Scientist: An arginine juts from a loop of our target, an oxidoreductase FAD/NAD(P)-binding domain-containing protein from Pentapetalae, and meets both chains of an antibody Fv.

The target is: MKKHIGMIAGGTGITPMLQIIEAILKNPDDSTQVSLIYANVSPDDILLKQKLDVLAASHPNLKIFYTVDNPSKNWMGGTGYISKDMVVKGLPGPSDDSLILVCGPPGMMKHISGDKAKDRSQGELTGLLKELGFTEEMVYKF

The starting Fv is: VH: EVQLVESGGGLVQPGGSLRLSCAASEFINFKNNFSWVRQAPGKGLEWVSVILLLDITYYADSVKGRFTISRDNSKNTLYLQMNSLRAEDTGVYYCARANDMLLVYWGQGTLVTVSS VL: DIQMTQSPSSLSASVGDRVTITCQASQDNDLPVNWYQQKPGKAPKLLIFDNDNLYTGVPSRFSASGSGTDFTFTISSLQPEDIATYYCHQDEMDQQTFGQGTRLEIK

Predicted structure:
């Protein structure tokens, strides 16, 4: 049983994350805490932002942090690549009670967790999550 | 190598129930994805159900409300509880473990016959 | 709901023949197609994933291609052990769809 789910999504990698968020939130007895970091090139590229903001506003167990490479004038989220600082502040730390889900473009996957193996098995954990002390048992790559 | 062995099939009357088991040779946990796929005699493959990471489940429309997929990670076992069985549920039931969503590892199947 | 329609439903060919099977999705949902082989009395076996990638250990005489709604599976030189039923397949988290199958026999 996981008490905390951390999610790192880039671009269209939000799709599996939203399916899981909705599965958790539709059950009112499920108190699983969900934290999402969602990276995009610009604010205009953020898929499903209005829906995600509504879900976060209506469910205290869902927190969302957006970061973009190219912010607009009025952008109030993070800027740049997902950093160690963003992960430490925005997601649960390494624990047997937590799981980090990762889905995004190849560059993000290499930076955050390493790629899946050629046979689509999970592959070796590398990258930022490994450096922060997560183990392979604590990470799932889409 | 992952090996999967189904059991629990048999003859049952319409309206009856059966529970299928799928024993895995390797440790399974909440992030392993498994499906049940069935095949009526002389027919093609039909997906039945999936259990995903975090025990999130989905079902084919033909079995929703009647079948329940589950697993016991401490026993390395996947289950399919089948209730309100109908003649059209007759077939060989395979369990399969996915790499991602690709059904890579398959068991040998167990036969379920629903007949008077 | 996606339907996958294979053609032909059955065929006979001689050893050494080139065999082609097609698969048509009822709509373009931007999902790749996978191909499975099922020999008589056996469980299915993954041959090709993501349109055109051979799974580990699969002979190079098997290939596939396609995009959108139209997908093709080919055996370049049919061997006796290729007697099987072949299925195309698309996978999503909440739905998996198989074609109806193509039964391949040797003349």
């Amino acid at each position: 049983m996981k008490k905390h789910i951390g999610m790192i999504a880039g671009g269209t990698g939000i799709t599996p994350m939203l399916q899981i968020i909705e599965a958790i939130l539709k059950n009112p007895d499920d108190s699983t805490q969900v934290s999402l970091i969602y990276a995009n090139v610009s604010p205009d590229d953020i898929l499903l932002k209005q829906k995600l903001d509504v879900l976060a506003a209506s469910h205290p167990n869902l927190k969302i942090f957006y970061t973009v490479d190219n912010p607009s004038k009025n952008w109030m989220g993070g800027t740049g690549y997902i950093s160690k600082d963003m992960v430490v502040k925005g997601l649960p730390g390494p624990s047997d009670d937590s799981l980090i889900l990762v889905c995004g473009p190849p560059g993000m996957m290499k930076h955050i967790s390493g790629d899946k193996a050629k046979d689509r098995s999970q592959g070796e954990l590398t990258g930022l999550l490994k450096e922060l002390g997560f183990t392979e048992e604590m990470v799932y790559k889409f | 190598e992952v090996q999967l062995v189904e059991s629990g099939g048999g003859l049952v009357q319409p309206g009856g129930s059966l529970r299928l088991s799928c024993a895995a040779s390797e440790f399974i946990n909440f992030k392993n994805n498994f499906s049940w796929v069935r095949q009526a005699p002389g027919k093609g493959l039909e997906w039945v159900s999936v259990i995903l990471l975090l025990d999130i489940t989905y079902y084919a429309d033909s079995v929703k409300g009647r079948f329940t997929i589950s697993r016991d990670n401490s026993k390395n076992t996947l289950y399919l509880q089948m209730n309100s069985l109908r003649a059209e549920d007759t077939g060989v039931y395979y369990c399969a473990r996915a790499n991602d969503m690709l059904l890579v590892y398959w068991g040998q199947g167990t036969l379920v016959t629903v007949s008077s | 709901d996606i339907q996958m329609t294979q053609s032909p439903s059955s065929l006979s060919a001689s050893v050494g023949d080139r065999v082609t099977i097609t698969c048509q999705a009822s709509q373009d949902n931007d999902l790749p197609v996978n191909w499975y082989q099922q020999k008589p009395g056996k469980a299915p076996k993954l041959l090709i994933f993501d349109n055109d990638n051979l799974y580990t250990g699969v002979p190079s005489r098997f290939s596939a291609s396609g995009s959108g709604t139209d997908f093709t599976f080919t055996i370049s030189s049919l061997q006796p052990e290729d007697i099987a039923t072949y299925y195309c397949h698309q996978d999503e988290m909440d739905q998996q769809t198989f074609g109806q199958g193509t039964r391949l026999e040797i003349k």

Colleague: That is target Arg120, numbering each chain sequentially rather than by an antibody scheme. The structures and binding effects here are computed, not measured, and may be mistaken.

Scientist: The first trial combines heavy-chain K31Y and I56L with light-chain D50M and D91E. Heavy-chain Lys31 hydrogen-bonds to the target backbone at Glu136 and Val139, and heavy-chain Ile56 rests on target Ile20 and Ala23. Light-chain Asp50 forms a salt bridge with target Arg120, which light-chain Asp91 grazes. Is this variant worth pursuing?

Colleague: No, it is predicted to bind far worse. The backbone bonds vanish, the leucine makes little contact, and the salt bridge shifts to light-chain Glu91. No single substitution can be blamed.

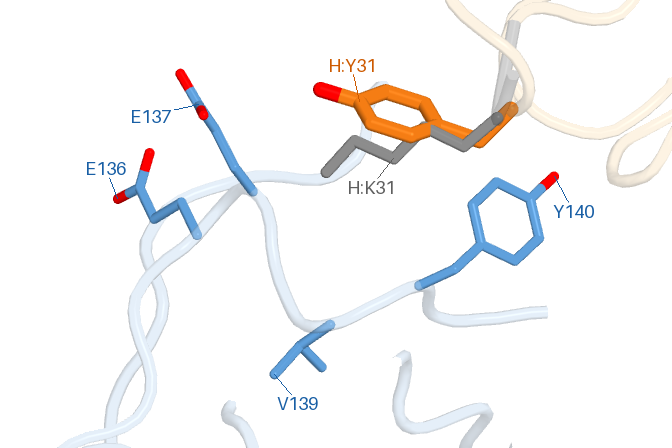
Heavy-chain K31Y beside target Glu136, Val139 and Tyr140, with the old side chain gray, the new one orange and the target blue. Only one of the repeated predictions is pictured each time, with dashes for its possible hydrogen bonds; some don't hold up in repeat predictions, and the text doesn't count them.

Scientist: Heavy-chain Asn99 hydrogen-bonds to target Asp119's backbone, and light-chain Asp94 brushes target Gln19. Does heavy-chain N99Y with light-chain D94H compromise binding?

Colleague: Yes, in the prediction. The tyrosine still lies against target Arg120 and Ser121 but lacks the hydrogen bond, and the histidine finds no lasting partner. Heavy-chain Asp100 also loses its bridge to target Arg120, suggesting a disturbed loop.

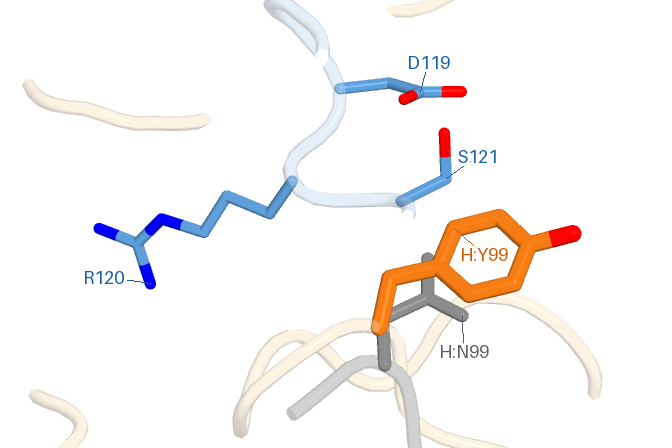
Heavy-chain N99Y beside target Asp119, Arg120 and Ser121.

Scientist: Take heavy-chain N33Q, L53K and L54V with light-chain D50Y. In that order, the old residues hydrogen-bond to target Tyr140, cover target Leu101, Tyr140 and Phe142, touch target Lys2 and Ile5, and pair with target Arg120. Does this tend to improve or spoil binding?

Colleague: It is expected to spoil it badly. No reliable pose emerges, so the new contacts are unknown. Lysine's charge on a hydrophobic patch is one possible cause.

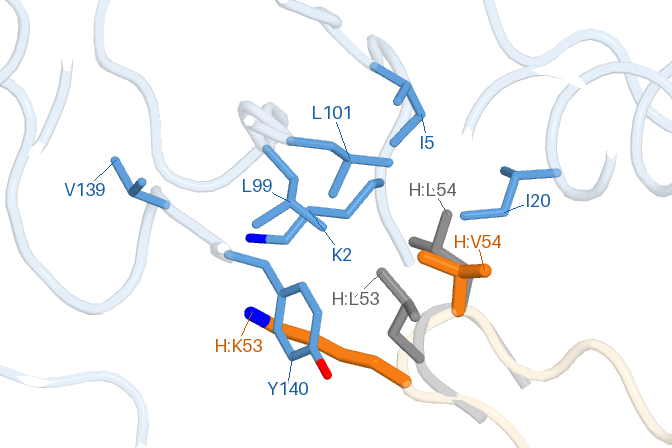
Heavy-chain L54V and L53K, laid onto the earlier design's pose, near target Ile5, Leu101 and Tyr140.

Scientist: Heavy-chain Phe30 leans on target Lys2 and Leu99. Say whether F30H raises binding.

Colleague: It does in the prediction, and becomes the current lead. The histidine holds no consistent contact here, while heavy-chain Lys31 gains packing against target Glu137. Perhaps the smaller, more polar ring lets CDR-H1 settle differently.

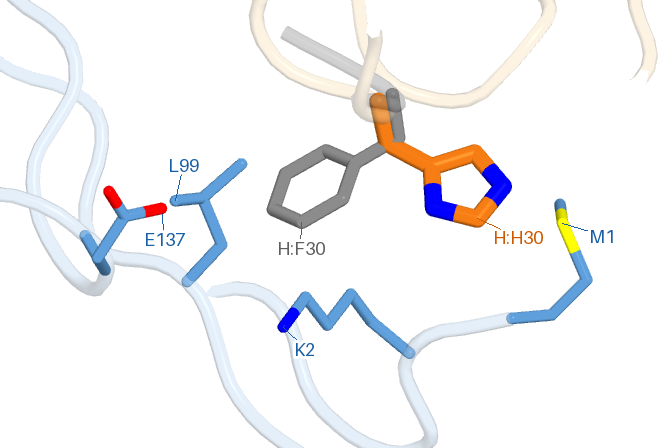
Heavy-chain F30H near target Lys2, Leu99 and Glu137.

Scientist: Light-chain Met93, in CDR-L3, nestles among target Pro16, Gln19, Ile20 and Phe142. Is M93Y worth pursuing?

Colleague: No, modelled binding is worse. Tyrosine only skims target Gln19. Flexible methionine probably follows this surface better than a rigid ring can.

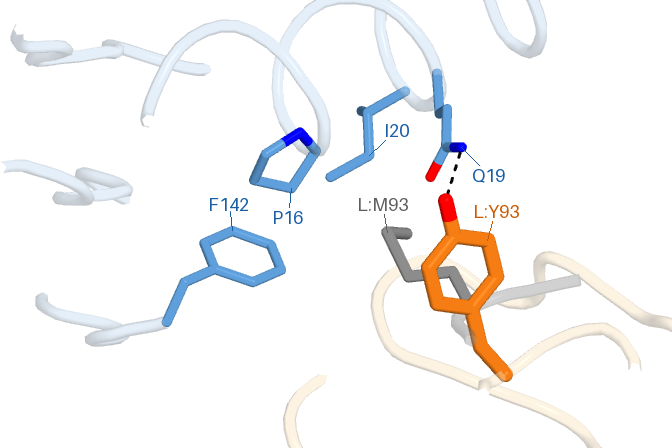
Light-chain M93Y with target Pro16, Gln19, Ile20 and Phe142.

Scientist: Heavy-chain Leu102 and light-chain framework residue Phe49 both press against target Arg120. Do heavy-chain L102D and light-chain F49I compromise binding relative to the current lead?

Colleague: Yes, they are predicted to. The isoleucine keeps contact, but the aspartate hardly reaches target Asp119 or Arg120 and forms no salt bridge. Lost packing may be the cost, since an opposite charge needs suitable geometry to help.

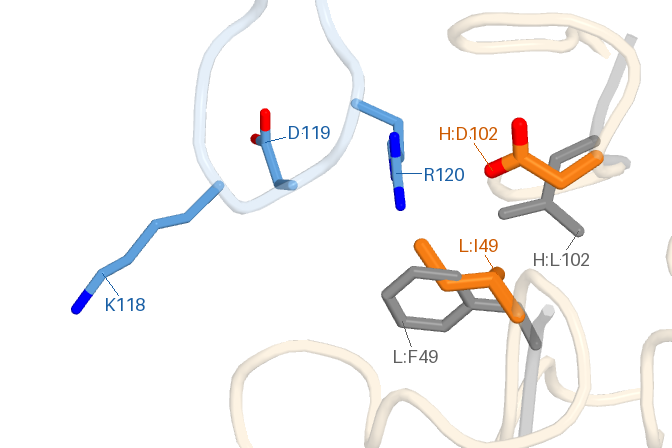
Light-chain F49I and heavy-chain L102D near target Lys118, Asp119 and Arg120.

Scientist: Heavy-chain Leu53, in CDR-H2, sits on target Leu101, Tyr140 and Phe142. Does L53E alone improve or spoil binding?

Colleague: It spoils predicted binding severely. Glutamate touches target Leu99 and Tyr140 but leaves Leu101 and Phe142. This hydrophobic patch seems to reject charge, consistent with the earlier variant carrying lysine here.

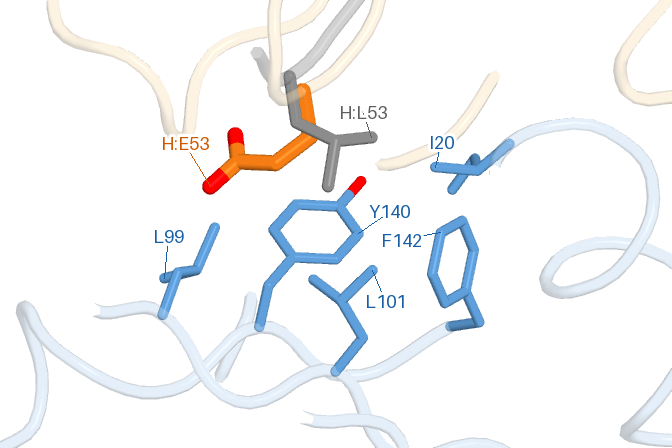
Heavy-chain L53E with target Leu99, Leu101, Tyr140 and Phe142.

Scientist: Heavy-chain Asp100 forms salt bridges with target Lys116 and Arg120, and light-chain Phe49 touches that arginine. Say whether heavy-chain D100E with light-chain F49Y raises binding.

Colleague: It doesn't; computed binding falls. Glutamate bridges only to target Lys116, while the tyrosine meets target Lys118 and Asp119, hydrogen-bonding to the former's backbone. Both leave target Arg120, which may explain the decline.

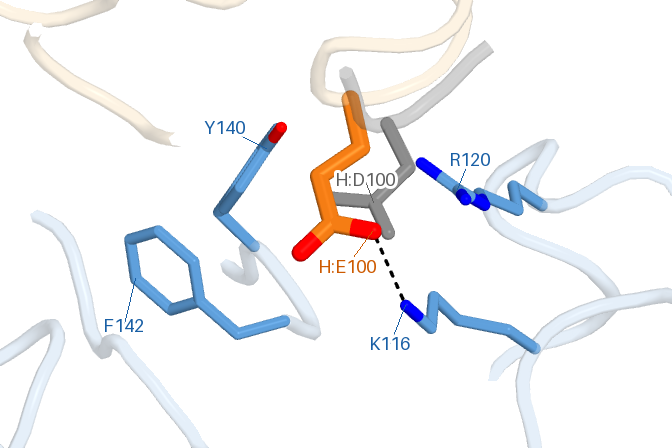
Heavy-chain D100E near target Lys116 and Arg120.

Scientist: Heavy-chain Leu54 contacts target Lys2, Ile5 and Leu99. Is L54I worth pursuing?

Colleague: Not for binding, which is predicted to stay about the same, so leucine remains. Isoleucine keeps only target Ile5, suggesting that the other contacts contribute little.

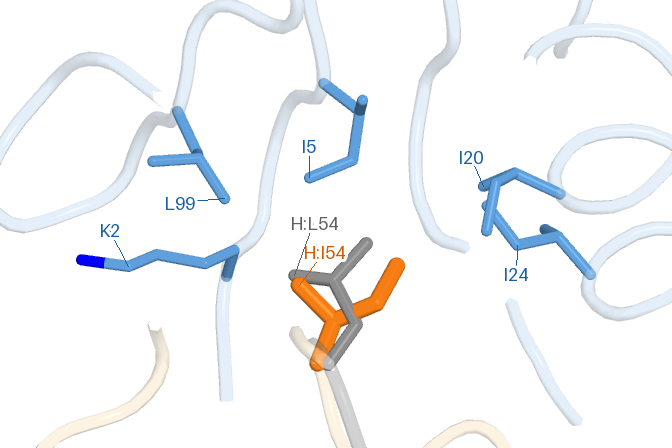
Heavy-chain L54I near target Lys2, Ile5 and Leu99.

Scientist: Neither heavy-chain Leu52 nor light-chain Leu31 consistently touches the target. Do heavy-chain L52I and light-chain L31K compromise binding?

Colleague: No, they are a predicted improvement, and both join the current lead. The isoleucine just grazes target Ile20 and the lysine has no regular partner, so the contacts don't explain the gain.

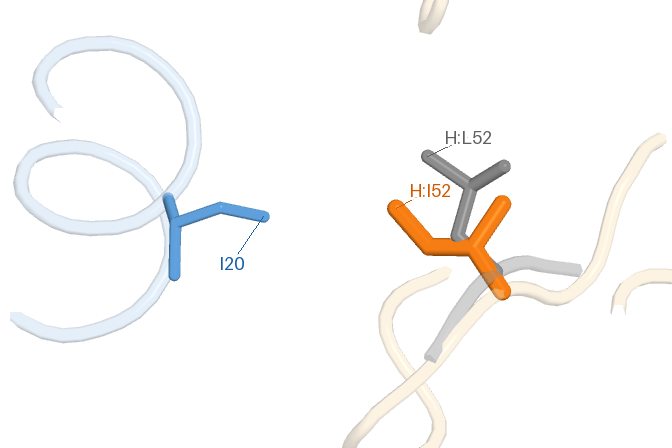
Heavy-chain L52I beside target Ile20.

Scientist: Consider heavy-chain I28Y and N29R with light-chain Y55R and D94P. Heavy-chain Ile28 has no stable contact, heavy-chain Asn29 hydrogen-bonds to target Glu137, and light-chain Tyr55 and Asp94 brush target Asp119 and Gln19, respectively. Does the set improve or spoil binding?

Colleague: It spoils modelled binding greatly. The new arginine scarcely meets target Glu137, and the others hold no contact. Heavy-chain Asn33 also loses its bond to target Tyr140. A disrupted CDR-H1 is plausible, though the light-chain substitutions could contribute.

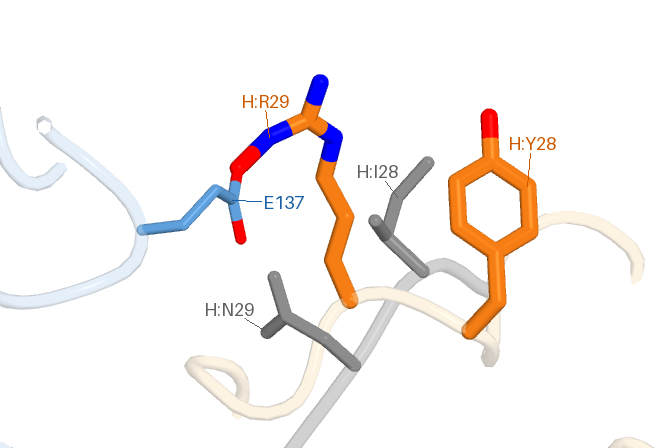
Heavy-chain N29R and I28Y near target Glu137.

Scientist: Heavy-chain D100L removes the charge that pairs with target Lys116 and Arg120. Say whether it raises binding.

Colleague: It doesn't; predicted binding is about level, and the current lead stands. Leucine lies against both residues and reaches target Tyr140 and Phe142. Nonpolar packing apparently compensates for the salt bridges.

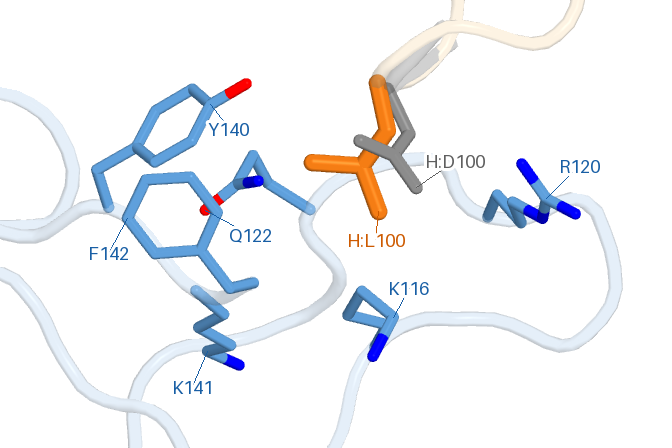
Heavy-chain D100L with target Lys116, Arg120, Tyr140 and Phe142.

Scientist: What about heavy-chain K31S and D100H with light-chain Y55F and D94N? The old heavy-chain residues supply the target backbone bonds and salt bridges we discussed, while the light-chain pair skims target Asp119 and Gln19. Is this worth pursuing?

Colleague: No, it is expected to bind worse. Histidine hydrogen-bonds to target Tyr140 and, through its own backbone, Arg120, and the light-chain contacts stay faint. Serine retains only target Tyr140, so losing the bonds to target Glu136 and Val139 may be responsible.

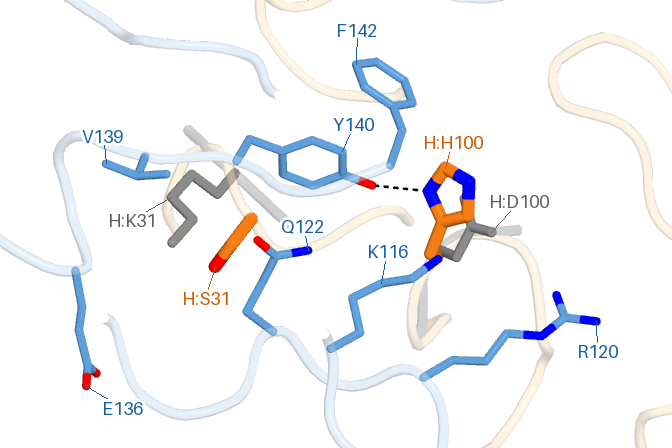
Heavy-chain K31S and D100H with target Arg120, Glu136, Val139 and Tyr140.

Scientist: Now heavy-chain D100L and M101F come with light-chain E92S and Q96H. Heavy-chain Asp100 has its salt bridges, heavy-chain Met101 grazes target Arg120, and neither light-chain residue has a settled contact. Does this compromise binding?

Colleague: No, predicted binding improves, and all four enter the current lead. Leucine packs as before, phenylalanine meets target Phe142, and the light-chain pair remains unengaged. Since D100L alone is neutral, the gain appears to need something from the others, plausibly the added aromatic contact.

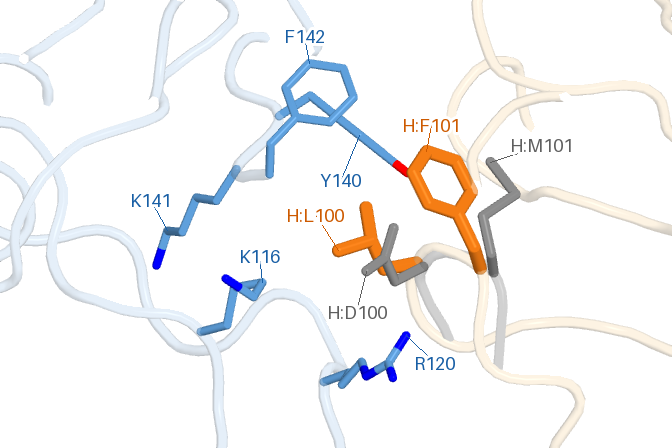
Heavy-chain D100L and M101F with target Lys116, Arg120, Tyr140 and Phe142.

Scientist: Heavy-chain Leu100 now spans target Lys116, Arg120, Tyr140 and Phe142, and heavy-chain Leu102 flanks the arginine. Say whether heavy-chain L100V with L102F raises binding.

Colleague: It doesn't; it lowers computed binding. Phenylalanine keeps the arginine contact, but valine reaches only target Lys116, and light-chain Asp91 loses a salt bridge to target Arg120. Valine is probably too short.

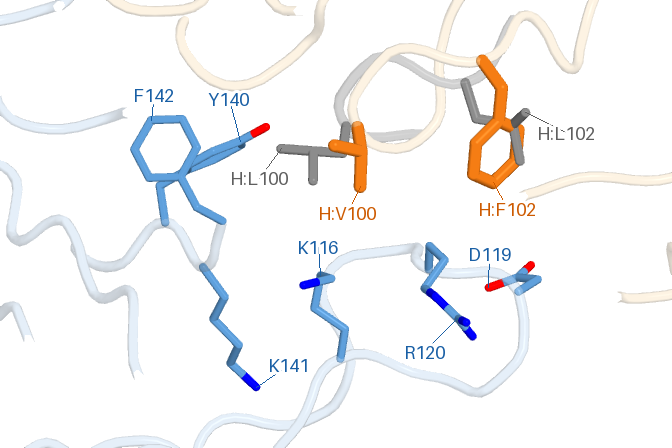
Heavy-chain L100V and L102F with target Lys116, Arg120, Tyr140 and Phe142.

Scientist: Which design is best overall?

Colleague: The one carrying heavy-chain F30H, L52I, D100L and M101F with light-chain L31K, E92S and Q96H. It is predicted to bind far better than the start, with a confidently modelled interface. Here heavy-chain His30 does touch target Lys2 and Leu99, and hydrogen-bonds to target Glu137's backbone.

Its sequence is: VH: EVQLVESGGGLVQPGGSLRLSCAASEFINHKNNFSWVRQAPGKGLEWVSVIILLDITYYADSVKGRFTISRDNSKNTLYLQMNSLRAEDTGVYYCARANLFLLVYWGQGTLVTVSS VL: DIQMTQSPSSLSASVGDRVTITCQASQDNDKPVNWYQQKPGKAPKLLIFDNDNLYTGVPSRFSASGSGTDFTFTISSLQPEDIATYYCHQDSMDQHTFGQGTRLEIK

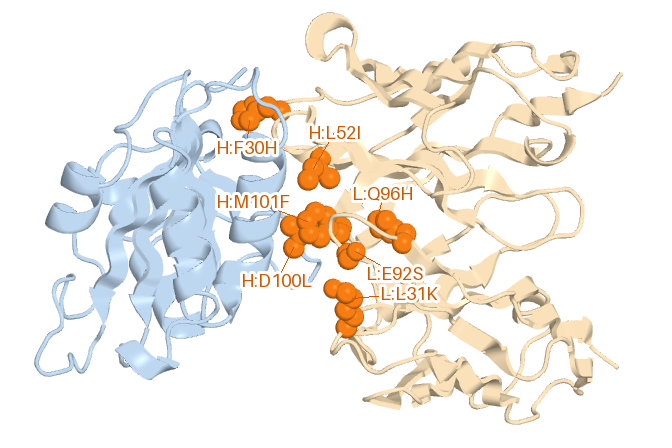
The final complex, with the target pale blue, the binder pale orange and side chains that differ from the start as orange spheres.

Scientist: So what does this target want from a binder?

Colleague: The predictions favor nonpolar cover over target Leu101, Tyr140 and Phe142, supplied by heavy-chain Leu53, Leu100 and Phe101, with flexible light-chain Met93 and heavy-chain Ile56 against the neighboring helix. They favor surrounding target Arg120 with both acids, light-chain Asp50 and Asp91, and hydrophobic side chains, heavy-chain Leu100 and Leu102. They also favor keeping the hydrogen bonds from heavy-chain Lys31, Asn33 and Asn99, although that evidence comes from combined substitutions.

They argue against charge at heavy-chain position 53 and tyrosine at light-chain position 93. Less certainly, they disfavor valine at heavy-chain position 100 and aspartate at heavy-chain position 102.